The target is a glutaredoxin from Xanthomonadales.

Target sequence: MDVVDEIKAIVAAHPIVLFMKGTPEFPTCGFSDRAVKALEAAGAVFHPVNVLADPRIRAGLPHYSNWPTFPQLFLLGEFIGGCDIVEDLHAAGELKRMAAEVAGADS

Starting nanobody, numbered sequentially along the chain: QVQLVESGGGLVQAEGSLRLSCLVSGDISFYISIGWYRQAPGKQREFVARILGESITNYADSVRGRFTISKDNSKKTLYLQMGSLQPEDTAVYYCRLTSLRSYWGQGTQVTVSS

Predicted starting complex, target first:
Amino acid sequence: MDVVDEIKAIVAAHPIVLFMKGTPEFPTCGFSDRAVKALEAAGAVFHPVNVLADPRIRAGLPHYSNWPTFPQLFLLGEFIGGCDIVEDLHAAGELKRMAAEVAGADS
Amino acid sequence: QVQLVESGGGLVQAEGSLRLSCLVSGDISFYISIGWYRQAPGKQREFVARILGESITNYADSVRGRFTISKDNSKKTLYLQMGSLQPEDTAVYYCRLTSLRSYWGQGTQVTVSS
Repeated sequence: MDVVDEIKAIVAAHPIVLFMKGTPEFPTCGFSDRAVKALEAAGAVFHPVNVLADPRIRAGLPHYSNWPTFPQLFLLGEFIGGCDIVEDLHAAGELKRMAAEVAGADS
Repeated sequence: QVQLVESGGGLVQAEGSLRLSCLVSGDISFYISIGWYRQAPGKQREFVARILGESITNYADSVRGRFTISKDNSKKTLYLQMGSLQPEDTAVYYCRLTSLRSYWGQGTQVTVSS
């Protein structure tokens, strides 16, 4: 499976996806840790992908999203942003709203 | 259904300015983002700018500092103020709204002459 097709499948299968360095329990990057903290504080249910465990995704995702760094947050298949944008959305209360609507608002 | 109608495109000299508008109509119960994309002849469509939620803006590096995205909720209109325009900004500009699905406008042509 081509890595682009794999990335598309992941972001289509889960409403909220965070590509990160490490896991939520053991993040290996301060930016990934901050993004996880913001999502957890917002009450978001998200699917983490540890890019250190998959070098093809780590190398391919920046070309797919046109974003050079990690973490990368996807909502409903759309790349939303990295750590700074995730934190801005959280501070504005928007991350909580989006997470709640995605989880239960498909009506 | 949601409909997006772009306007404000045209011909402008290099270093000039244009303001694009995108009128949003229809029933929107929820959305993630609204923004602008563009497609130059022979190129793939590319991201320009968007508003996430109510106020968080995001710009492509190629337009940062030159373009400003904004919206007026009372007029249901998204704007793109384009300054310091260069010939490489020539493209059809599309409005996009993302909710549980993406909605696209028909596009408006921007042509920047040297």

Structures and effects on binding are all computed predictions, not measurements, and they may be mistaken.

## Design 1: R50N

The nanobody's R50, in CDR2, forms a salt bridge with target E78 and a hydrogen bond to the backbone of F79, both on a strand. With R50N, the design ranks worse than the starting sequence, which stays as the parent. The model cannot place it reliably, probably because asparagine is too short and lacks the charge to pair with E78.

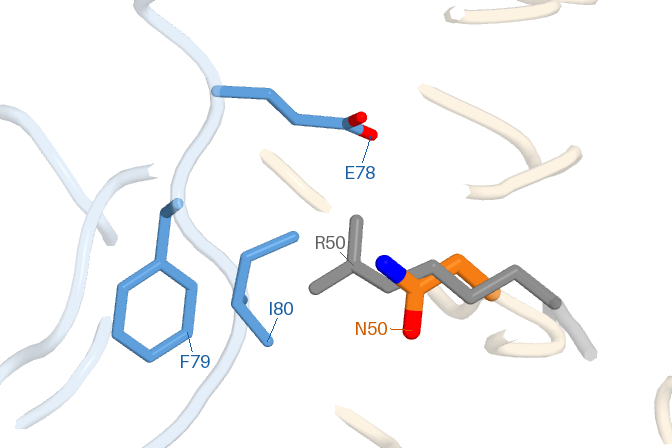
R50N beside target E78, F79 and I80, with the old side chain gray, the new one orange and target residues blue. Throughout, dashed lines are the polar contacts of just the one model drawn; a bond that most other predictions lack is treated as absent in the text.

## Design 2: R50K+L100P

R50K changes the same partner of target E78 and F79, while L100P replaces a CDR3 leucine that grazes target L76 and A105. This design ranks better and becomes the parent sequence. Lysine keeps both of arginine's bonds, proline rests against A105, and binder N58 gains contact with target W67. Proline may stiffen the loop, but this pair alone cannot show which edit helps.

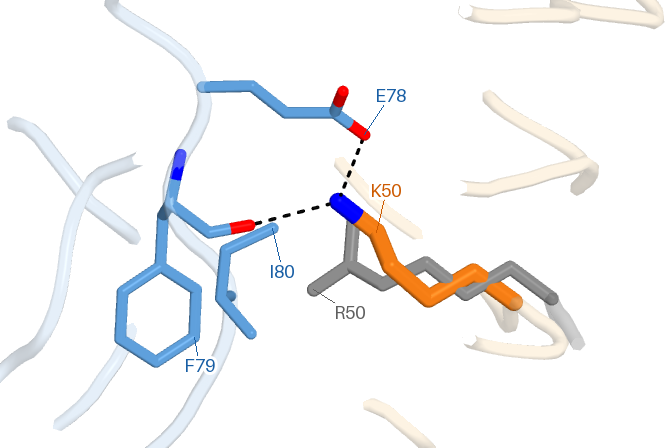
R50K beside target E78, F79 and I80.

## Design 3: T57V+N58V

In CDR2, T57 only brushes target I85, while N58 contacts W67 and I85 and hydrogen-bonds to the I80 backbone. Changing both to valine makes binding far less likely, by the model, and no dependable pose emerges. Valine's side chain cannot form hydrogen bonds, a plausible cost at 58, although T57V may share the blame.

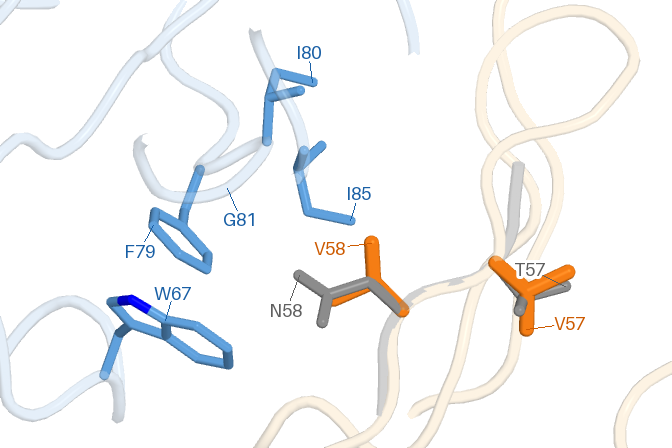
T57V+N58V laid onto the parent's pose, near target W67, I80 and I85.

## Design 4: L52H

L52, in CDR2, lies against target I80 and L89, where strand and helix form a hydrophobic patch. L52H ranks far worse than the parent sequence. Its placement is uncertain, and a flat, polar ring is probably a poor match for these aliphatic side chains.

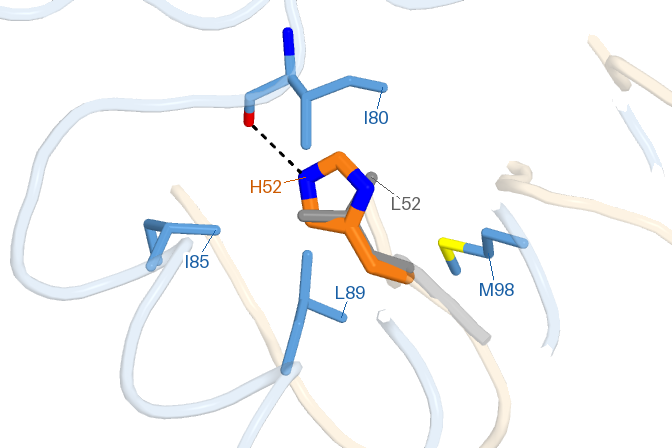
L52H among target I80, I85, L89 and M98.

## Design 5: S33Y+L52M

S33, in CDR1, hydrogen-bonds to target E78, and L52 covers I80 and L89. The model finds S33Y+L52M much less likely to bind and settles on no clear pose. Tyrosine may crowd E78, or flexible methionine may fit the patch less snugly than leucine; the two effects cannot be separated.

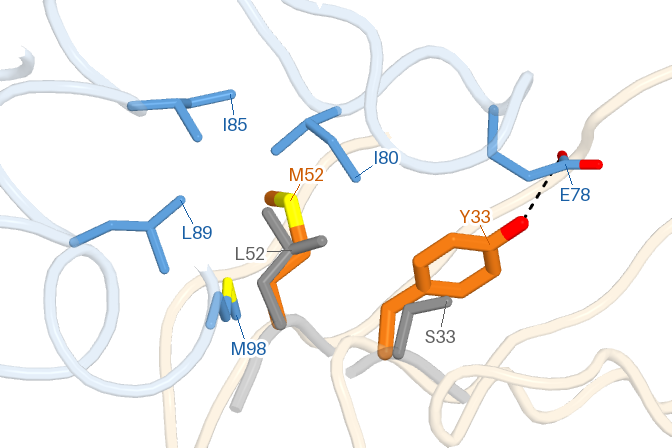
S33Y+L52M near target E78, I80 and L89.

## Design 6: F30I+I56L

F30, in CDR1, leans on the target helix bearing R97 and E101, and I56, in CDR2, on the helix bearing D88 and L89. Together, F30I+I56L rank far worse. There is no trustworthy complex to inspect. Both positions stay hydrophobic, so a change in size or branching is the likelier cause, at either site.

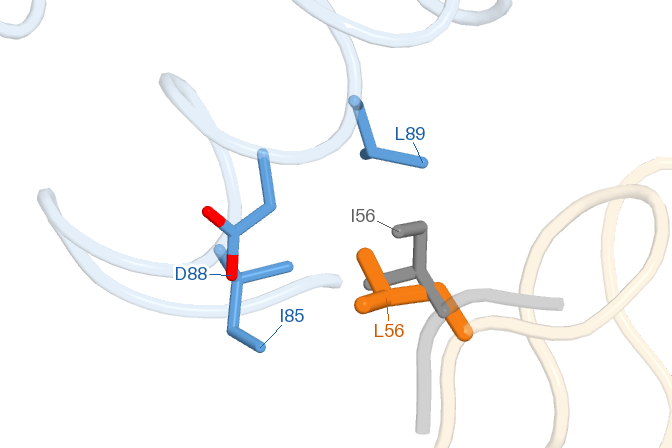
I56L beside target I85, D88 and L89.

## Design 7: T98N

The binder's T98, in CDR3, hydrogen-bonds to target E78. Asparagine here ranks worse than the parent sequence. N98 still bonds to E78, but binder Y37 loses its own hydrogen bond to that glutamate. The longer side chain may fit this crowded site less well, though the contacts do not settle the cause.

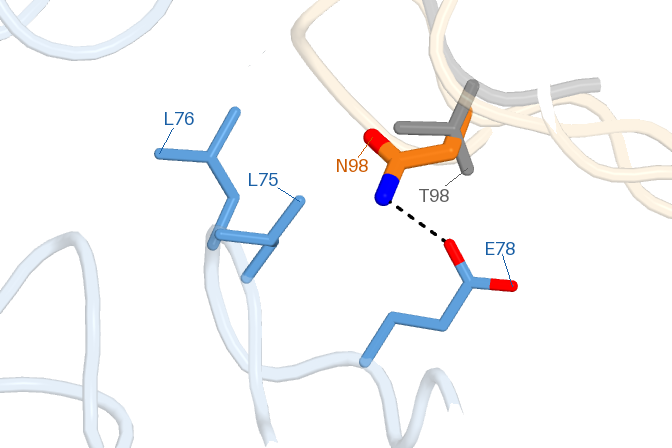
T98N near target L75, L76 and E78.

## Design 8: G53D

G53, in CDR2, sits at the edge of contact with target E94, R97 and M98. By the model, G53D is less likely to bind. The pose shifts, leaving D53 against target I85 and close to the like charge of D88. Binder F30 and I32 find new contacts, but I56 leaves D88 and L89, and E54 loses its backbone hydrogen bond to target E94. The loop seems to have little room for a side chain here, and repulsion may add to the cost.

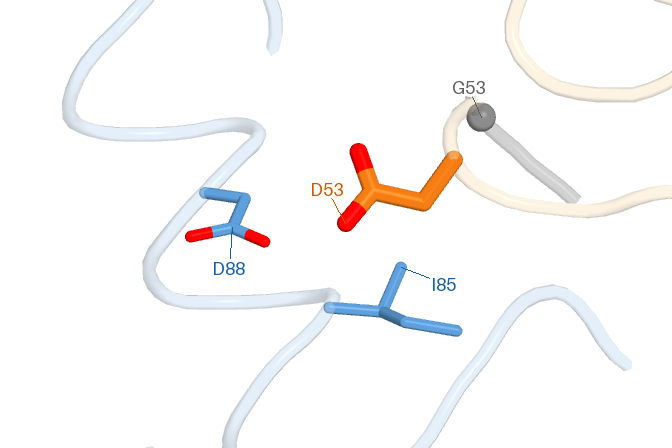
G53D near target I85 and D88, with the old binder laid onto the new pose.

## Design 9: F30L

F30L puts a smaller hydrophobic residue where the binder's phenylalanine meets target R97 and E101. The design ranks better, so it replaces design 2 as the parent sequence. L30 only skims R97, and the bond from binder Y37 to target E78 disappears, suggesting that bond is dispensable. These contacts do not explain the gain; perhaps a large ring is awkward against such a charged surface.

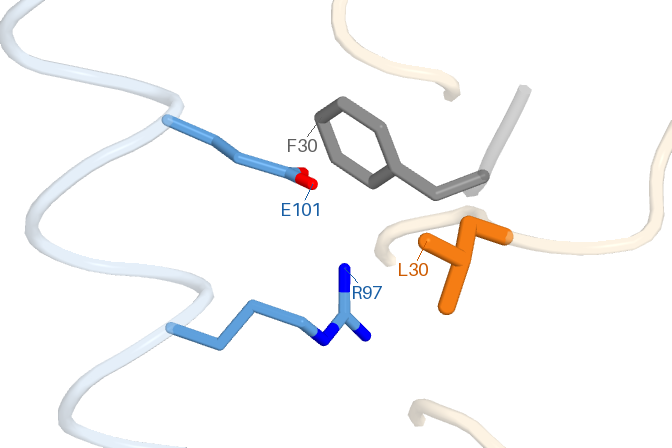
F30L beside target R97 and E101.

## Design 10: P100L

P100L restores the original CDR3 leucine in place of the proline touching target A105. The ranking is far worse. L100 makes only glancing contact with target L76 and E101, and binder Y31 loses a backbone hydrogen bond to R97, although Y37 regains E78. This isolates proline's value in the current sequence, perhaps because it holds CDR3 in a suitable shape.

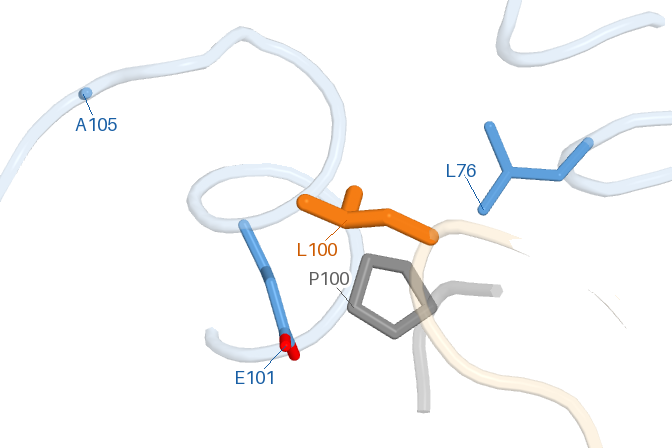
P100L near target L76, E101 and A105.

## Design 11: K50R+I56V

Binder K50 bonds to target E78 and F79, and I56 now spans I85, D88 and L89. K50R+I56V is much less likely to bind, by the model, which gives it no reliable placement. Arginine made the same bonds in the starting design, so charge is an unlikely explanation. Its bulk or valine's shorter reach could be responsible.

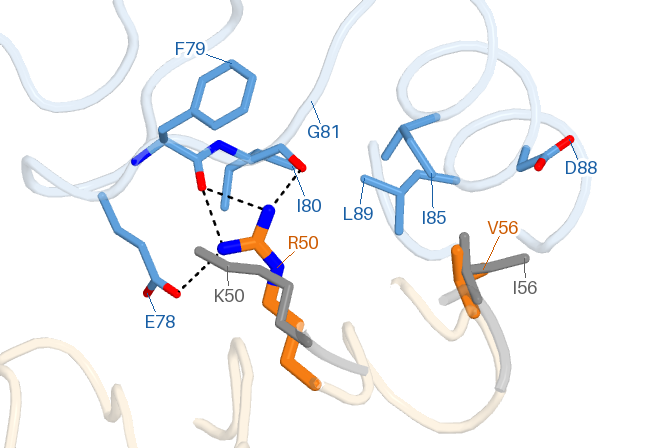
K50R+I56V near target E78, F79, I85, D88 and L89.

## Design 12: I56V+T98A

These edits shorten the binder's I56, on target I85, D88 and L89, and remove the hydroxyl that links T98 to E78. The combination ranks far worse. V56 retains all three neighbors, while A98 touches E78 without bonding to it. Binder R96 gains a salt bridge to E78 and S33 moves against it, but Y31 loses its bond to target R97. The new bridge apparently cannot offset the missing hydroxyl, the smaller valine, or both.

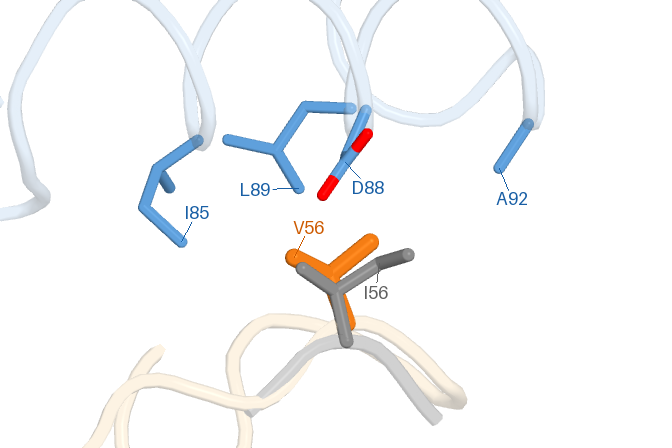
I56V beside target I85, D88, L89 and A92.

## Design 13: G53L

G53L adds a hydrophobic side chain where the binder's glycine lies just within reach of target E94, R97 and M98. It ranks far worse than the parent sequence, and its pose is unresolved. Since both aspartate and leucine fare poorly, the position probably needs glycine's small size or backbone freedom.

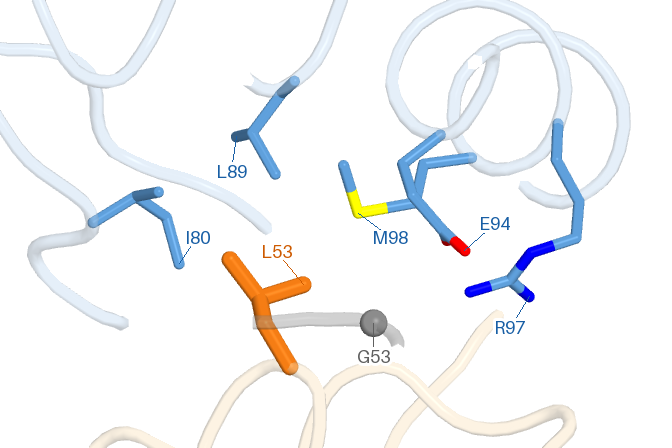
G53L among target I80, L89, E94, R97 and M98.

## Design 14: K50I+I56K

This swap takes the binder's lysine away from target E78 and F79 and puts one in place of the isoleucine on I85, D88 and L89. Binding becomes far less likely, by the model, with no convincing pose. Isoleucine cannot form the salt bridge, and lysine at 56 brings charge to a partly hydrophobic surface, despite nearby D88. Either could account for the result.

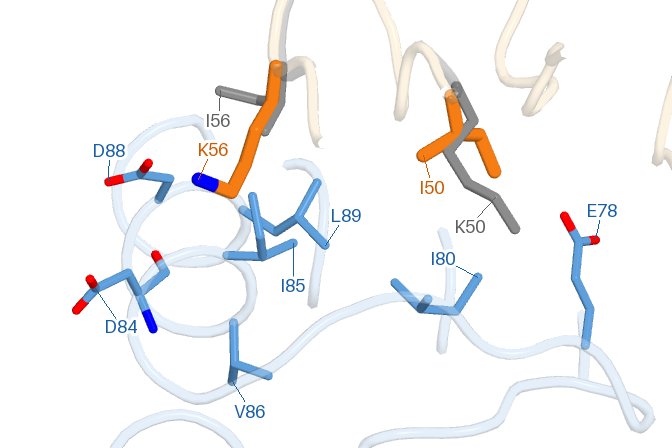
K50I+I56K laid onto the parent's pose, near target E78, I80, I85, D88 and L89.

## Design 15: K50F+T98R

Binder K50 and T98 both bond to target E78, and K50 also reaches the F79 backbone. K50F+T98R ranks far worse. The model cannot position it with confidence. Moving the positive charge to CDR3 does not appear to substitute for K50, and either bulky newcomer may crowd the strand.

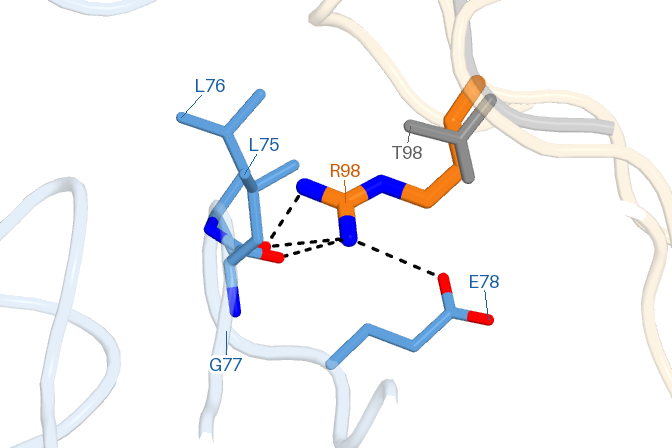
T98R near target L75, L76, G77 and E78.

## Design 16: K50R+T98A

The same two binder partners of target E78 now become arginine and alanine. For this pair, the model rates binding much less likely. The pose shifts: R50 bonds to the backbones of target F79 and I80 but forms no salt bridge, and A98 merely touches E78. Binder R96 takes up the bridge, yet Y31 loses target R97, and framework residues E46 and F47 lose N66. Disturbing the bonds around E78 probably unsettles the wider interface, though neither edit is isolated.

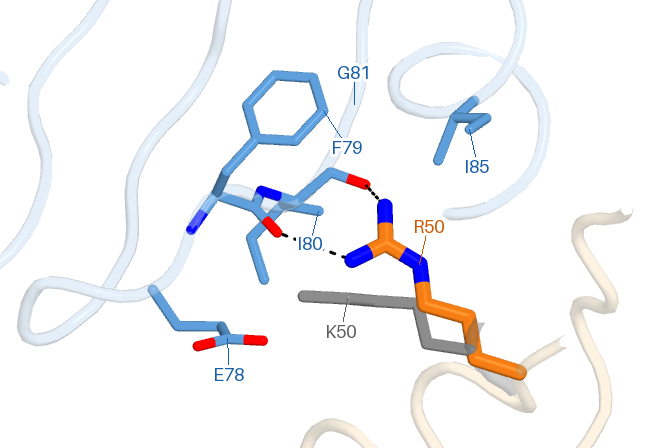
K50R beside target E78, F79, I80 and I85.

## Design 17: I56V+N58D

In CDR2, I56 covers target I85, D88 and L89, while N58 meets W67, I85 and the I80 backbone. I56V+N58D ranks far worse. V56 loses I85, and D58 keeps only I85. Binder K50 picks up the I80 backbone, but E46 and F47 lose target N66, and F47 also leaves F79. Aspartate lacks asparagine's hydrogen-bond donor and adds charge near an acidic surface, which may matter alongside the shorter valine.

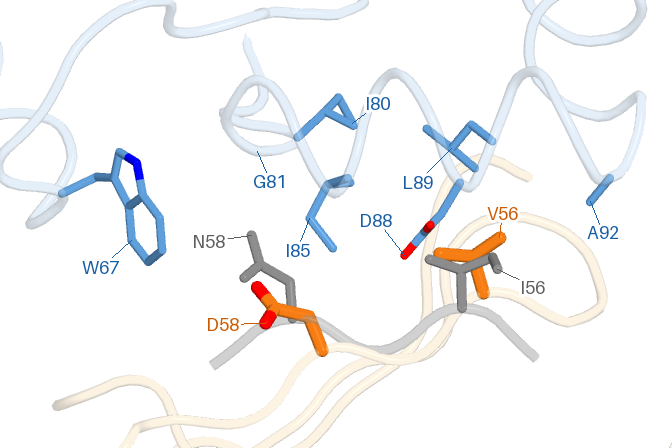
I56V+N58D near target W67, I80, I85, D88 and L89.

## Design 18: L52Q

L52Q places an amide where the binder's leucine meets target I80 and L89. By the model, this design is far less likely to bind, and its placement is doubtful. As with histidine, a polar group probably cannot replace leucine's close fit to the hydrophobic patch.

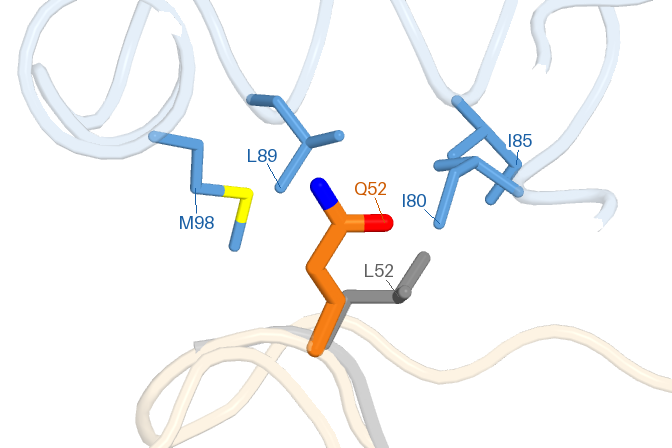
L52Q laid onto the parent's pose, near target I80, I85, L89 and M98.

## What the target wants

The best sequence is design 9, carrying F30L+R50K+L100P: QVQLVESGGGLVQAEGSLRLSCLVSGDISLYISIGWYRQAPGKQREFVAKILGESITNYADSVRGRFTISKDNSKKTLYLQMGSLQPEDTAVYYCRLTSPRSYWGQGTQVTVSS

It ranks far better than the start, and its predicted interface is confident.

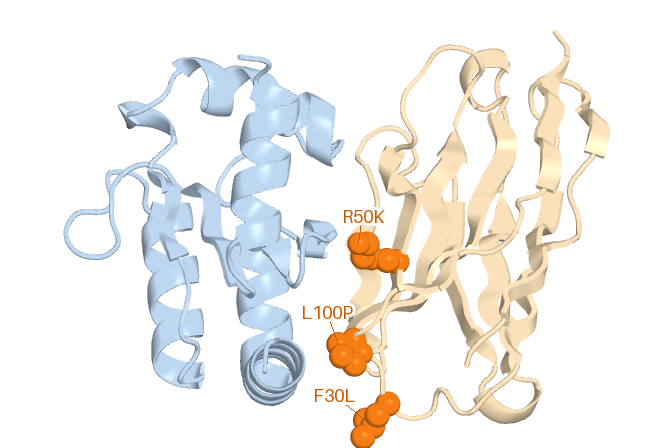
The final complex, with the target pale blue, the binder pale orange and side chains that differ from the start as orange spheres.

The predictions favor a polar anchor around target E78: a positive charge at binder 50, lysine in the best design, flanked by the small hydroxyl residues S33 and T98. Beside it, the target's I80, I85 and L89 suit branched hydrophobic side chains, L52 and I56, while binder N58 offers a neutral amide to the I80 backbone. The evidence for S33, I56, N58 and lysine over arginine comes only from combined edits.

Single edits support glycine at binder 53, proline at 100, and leucine over phenylalanine at 30. The predictions argue against polar residues at 52, added side chains at 53, and giving up the charge at 50. Even conservative changes in CDR2 deserve caution, since preserving a residue's chemical class often fails to preserve the ranking.